Scientist: We have a 65-residue minibinder against a Tim44-like domain-containing protein from Desulfitobacteriaceae.

Target: MRPLSKLDILRKILGAVEESMPVSDERTNHKDNQVKSRPKKLTDNPEEEAIRALAQEFAKALNNRDYEHLDGRAEYHLYTMNHLIELVKNNDEQKTIKLFNENKIKSKFEDCEFISITFSTDPEQAVVVYNVRTCLDSAAEKFFNELNKNNKTNTIKSGTPFSTVYTLVVKKEKGAWKVNNFEATGNLKA

Starting design: MSFRFYLRLYKEDPPLFRRHIRDLARFSKRNGPFFFFFRRLLKKLPRFFKKNGDPEFYKFFKKLL

How does it sit?

Colleague: Its three helices lie against the target's strands. Binder F5 nestles among target T167, V169 and N181 to E183, while binder L9, L16 and H20 gather around target V127. Binder D13, R19 and D23 hydrogen-bond to target S120, the F119 backbone and T118, respectively. All structures and outcomes here come from computation, not experiment.

Scientist: Each trial swaps binder residues in the reference, the best design so far. Is R8→Y expected to raise or lower affinity?

Colleague: It is expected to lower it sharply. R8, in the first helix, forms a salt bridge with target E86, and the variant has no reliable placement. Losing the positive charge or adding a rigid ring could be responsible.

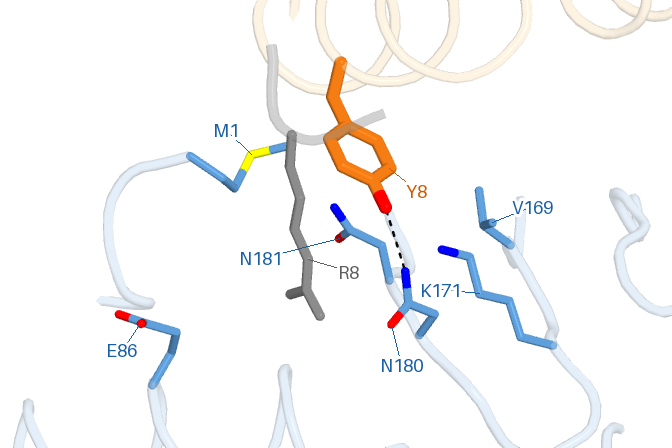
R8→Y near target E86 and N181, with the old side chain gray, the new one orange and target residues blue. Only one of the repeated predictions is pictured each time, with dashes for its possible hydrogen bonds; the text follows the consensus of the predictions, so the two can differ.

Scientist: Judge L16→I: does binding drop?

Colleague: Yes, predicted binding drops steeply. From the second helix, L16 touches target T118, S120 and Q125 to V127. The isoleucine variant cannot be placed with confidence. Both side chains are equally large, so shape probably matters: isoleucine branches nearer the backbone.

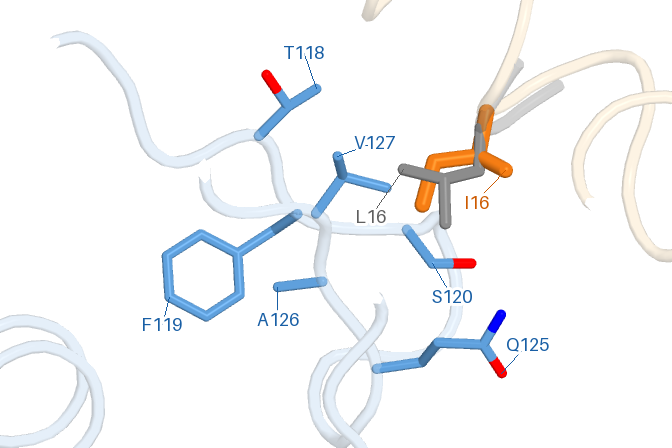
L16→I laid onto the earlier pose, beside target T118, S120 and V127.

Scientist: Should F5→W + K44→R go into affinity maturation?

Colleague: No, the pair is predicted to undermine binding badly, and the pose becomes uncertain. K44, in the third helix, has no lasting target contact, whereas F5 fits closely by target V169 and F182. Tryptophan may be too bulky, though neither swap is isolated.

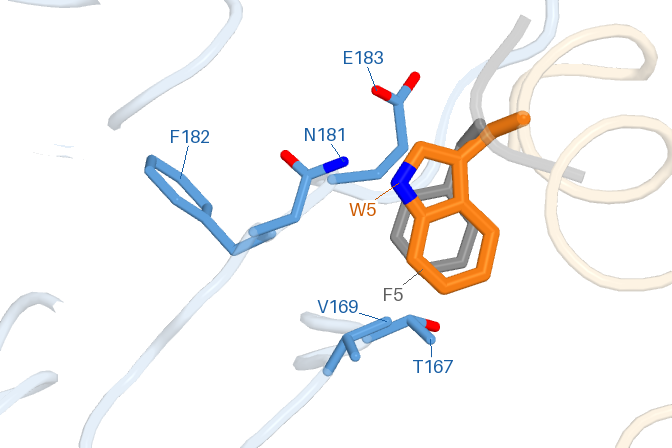
F5→W beside target T167, V169 and F182.

Scientist: Does L16→F + F37→Y leave binding better or worse than the reference?

Colleague: Far worse, by prediction, with no dependable pose. One swap puts a ring in leucine's place near target V127; the other adds a hydroxyl where the third helix meets target T185. Either could spoil the fit.

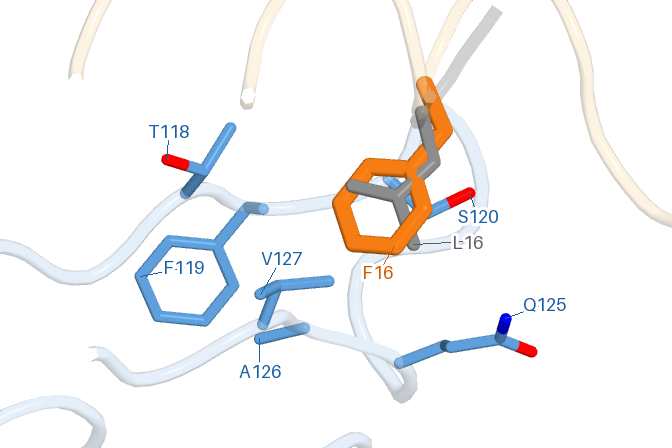
L16→F laid onto the earlier pose, beside target T118, Q125 and V127.

Scientist: Would D13→E + F38→Y enhance or reduce affinity?

Colleague: They are expected to reduce it. The longer E13, in a loop, hydrogen-bonds to target Q125 instead of S120. Y38 keeps target V165 and bonds to T167, but loses V129. The binder shifts and its L9 leaves target V127, so the new bonds may not repay the lost nonpolar contact.

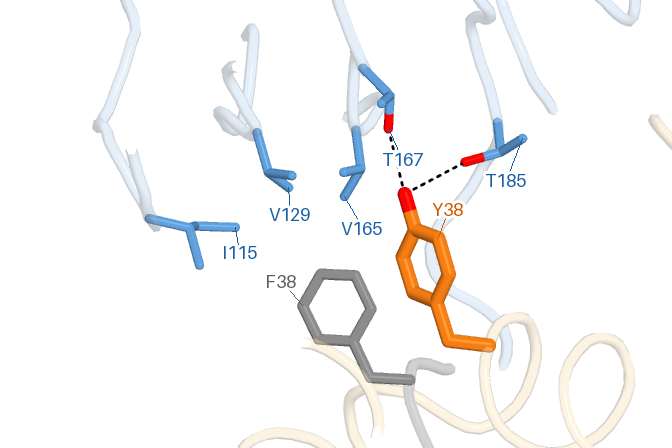
F38→Y among target V129, V165 and T167.

Scientist: With R19→N, does binding drop?

Colleague: Yes, it drops in the model. Arginine lies along target T118 and reaches the F119 backbone. Asparagine, apparently too short, only grazes T118. The pose moves, and binder F27 loses target S116.

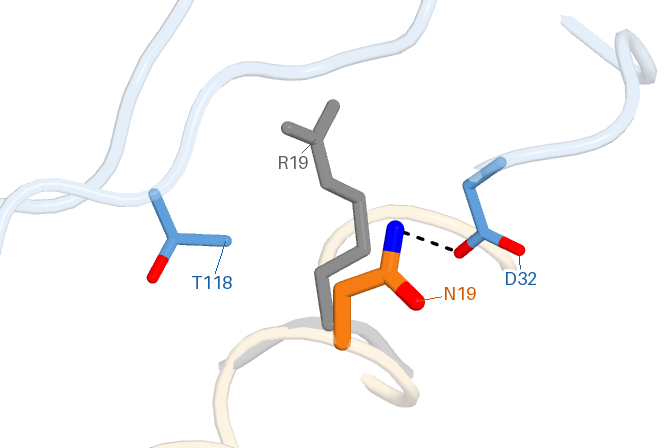
R19→N near target T118 and D32, with the old binder laid onto the new pose.

Scientist: Is F5→H worth taking into maturation?

Colleague: No, it seems to weaken predicted binding greatly, leaving no trustworthy pose. Histidine is still a flat ring, but smaller and more polar. The patch around target V169 and F182 appears to need more than aromaticity.

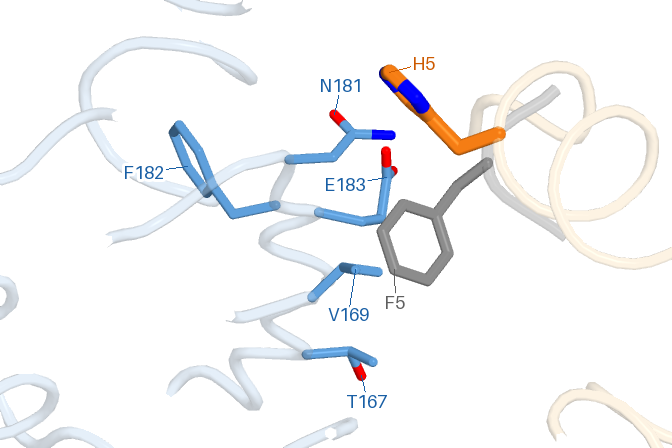
F5→H laid onto the earlier pose, beside target T167, V169 and F182.

Scientist: Tell me whether F5→Y + P33→A + F36→A binds better or worse than the reference.

Colleague: Much worse, as computed, and its placement is unresolved. In the third helix, P33 only brushes target L188 and F36 rests on target M21. Removing that ring could hurt, as could burying a hydroxyl at binder position 5; the effects cannot be separated.

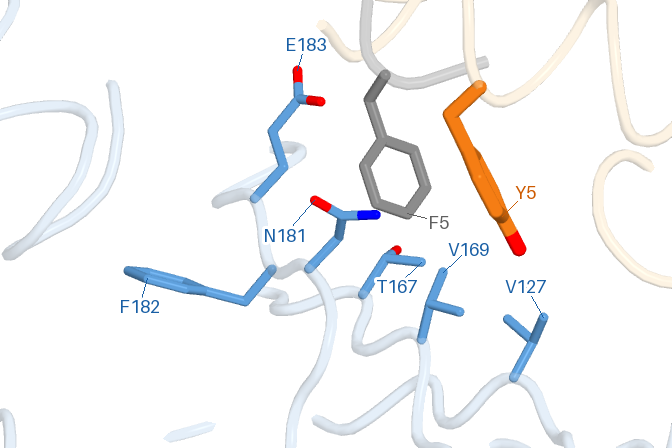
F5→Y among target V127, T167, V169 and F182.

Scientist: Is D23→N + F35→Y + P46→A expected to be affinity-enhancing or affinity-reducing?

Colleague: Expected to be enhancing, so this becomes the reference. N23 keeps the hydrogen bond to target T118 without a charge. Positions 35 and 46 make no consistent target contact before or after, although alanine generally suits a helix better than proline. The pose adjusts: binder M1 meets target T185 and the binder's S2 backbone bonds to target E183, while binder F34 and F38 lose target I115 and V165. No single swap can claim the gain.

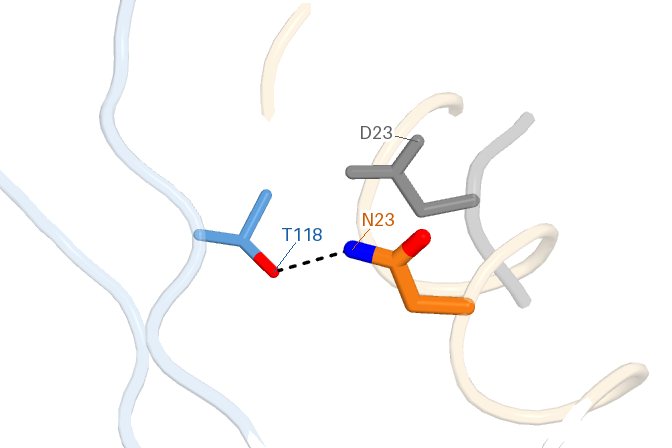
D23→N beside target T118.

Scientist: Judge R8→Q + R19→S + F37→Y: does binding fall?

Colleague: Yes, the predicted fall is large. R8 only skims the target in this reference, and Q8 makes no stable contact. S19 loses the bond to the target's F119 backbone, as asparagine did. F37 now touches target V17, M21, T185 and G186, of which tyrosine retains only T185. Binder M1 also leaves target T185. Several losses may be adding up.

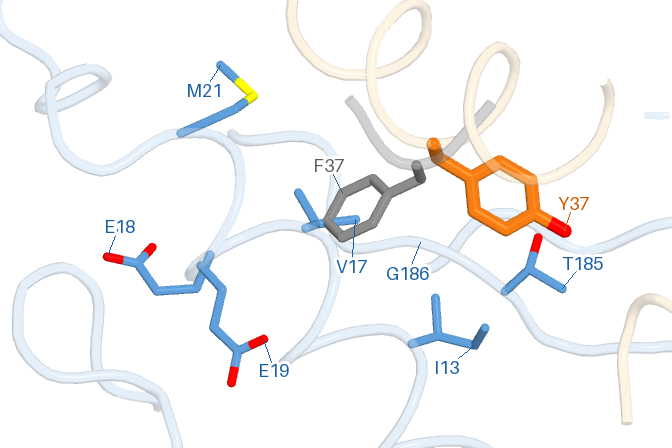
F37→Y near target V17, M21, T185 and G186.

Scientist: Should M1→V + R8→K + F36→Y go forward?

Colleague: No, together they are predicted to weaken binding. V1 touches target E183 instead of T185, K8 has only glancing contact with target E86 and N181, and Y36 gives up the phenylalanine's contact with target P22. Binder D13 also loses a bond it has to target Q125 in this reference. The cause could lie with any of them.

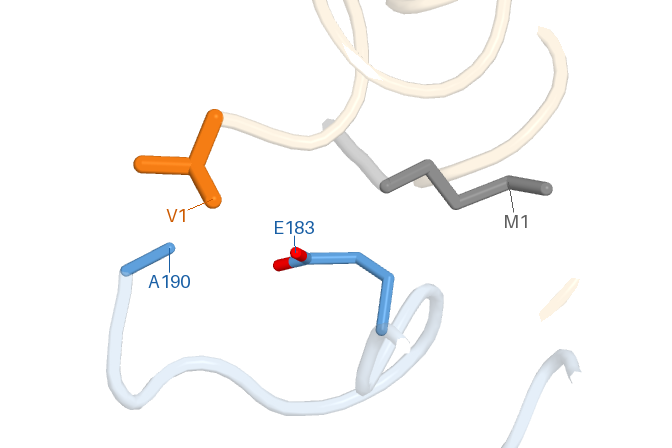
M1→V near target E183 and A190, with the old binder laid onto the new pose.

Scientist: Does Y6→R + F37→L leave binding better or worse?

Colleague: Better, by prediction, and both swaps join the reference. Y6, in the first helix, hydrogen-bonds to target E183. Arginine lies against that glutamate, forms a salt bridge with it and bonds to target T167. L37 trades the ring's contacts for target E19, and binder D13 loses target Q125. The charge pairing is a plausible explanation, but it is not tested alone.

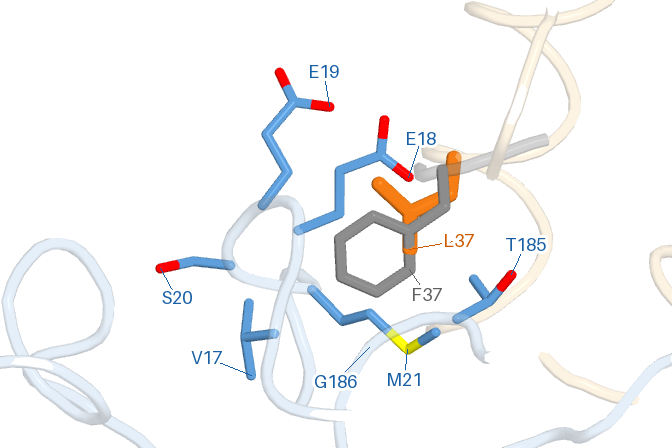
F37→L near target V17, E19, M21 and T185.

Scientist: Is F27→Y expected to strengthen or weaken affinity?

Colleague: It is expected to strengthen it, making this the reference. Either ring rests on target I115 from the second helix, and the hydroxyl shows no new bond, so local contacts don't explain the gain. The accompanying shift may: binder R6, F34 and L37 gain packing with target T167, I115 and G186, respectively. Meanwhile, binder M1 and R6 lose packing with target T185 and E183, and a salt bridge from binder R8 to target E86 is lost.

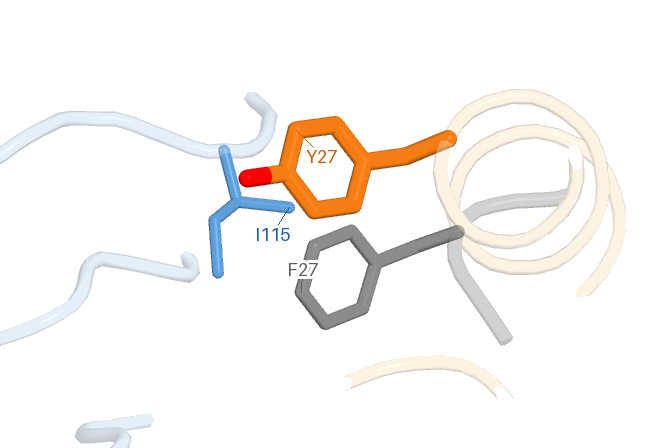
F27→Y beside target I115.

Scientist: Does binding drop with M1→N + F5→T + L37→N?

Colleague: Yes, modelled binding drops sharply, and no convincing pose emerges. In the reference, the binder's M1 backbone bonds to target T185, F5 holds its usual patch, and L37 covers target V165, G186 and L188. Small polar replacements for F5 and L37 probably strip away hydrophobic contact, though the blame cannot be divided.

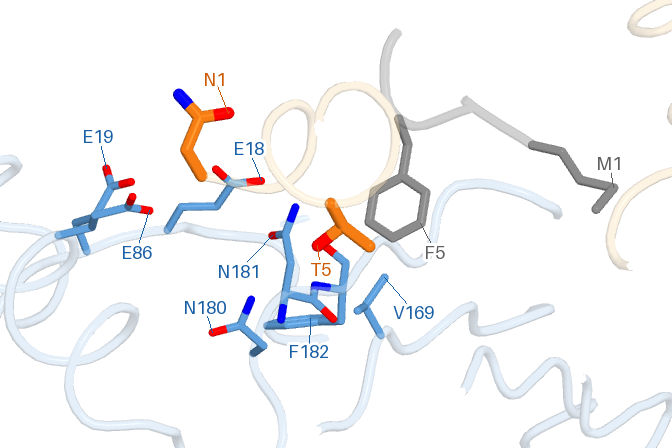
F5→T and M1→N laid onto the earlier pose, with target E19, V169, N181 and F182.

Scientist: Should L16→Y + H20→Y + Y27→H go into maturation?

Colleague: No, they are predicted to damage binding severely, and the binder's position is unclear. L16 and H20 both touch target V127, so two tyrosines may crowd it. Histidine also offers target I115 less nonpolar surface than Y27 does. These remain guesses for a combined change.

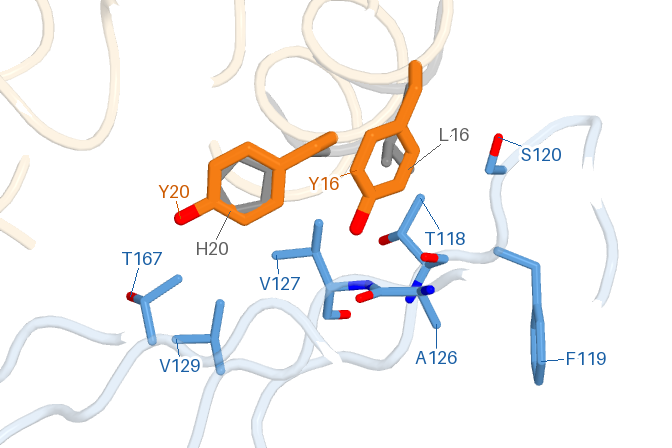
L16→Y and H20→Y laid onto the earlier pose, near target T118, S120 and V127.

Scientist: Which design is best overall?

Colleague: The one carrying Y6→R + D23→N + F27→Y + F35→Y + F37→L + P46→A. It is predicted to bind far better than the start, with a confidently modelled interface.

Final design: MSFRFRLRLYKEDPPLFRRHIRNLARYSKRNGPFYFLFRRLLKKLARFFKKNGDPEFYKFFKKLL

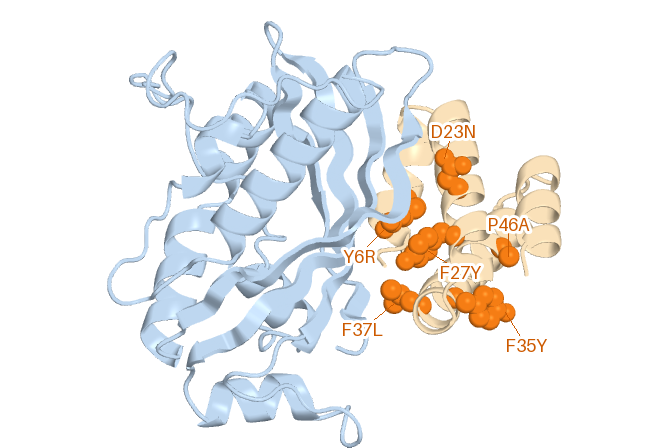
The final complex, with the target pale blue, the binder pale orange and side chains that differ from the start as orange spheres.

Scientist: So what does this target want from a binder?

Colleague: The predictions favor well-fitted nonpolar side chains along its strands. Keep binder F5 against target V169 and F182, and binder L16 against target T118, S120 and V127. Every variant replacing either fares far worse, although only F5→H and L16→I are tested alone. Binder L9 and H20 also cover target V127, L24 meets target V129, Y27 and F34 share target I115, and L37 lies on target V165, G186 and L188. Tyrosine is favored over phenylalanine at binder position 27.

Around that core, the predictions favor polar groups with the right reach: binder R6 for target E183 and T167, D13 for target S120, R19 for the target's F119 backbone, and N23 for target T118. The binder's first two residues add backbone bonds to target E183 and T185. Avoid shortening binder R19, putting tyrosine at binder position 8, or assuming that a similar side chain will serve at binder positions 5 and 16.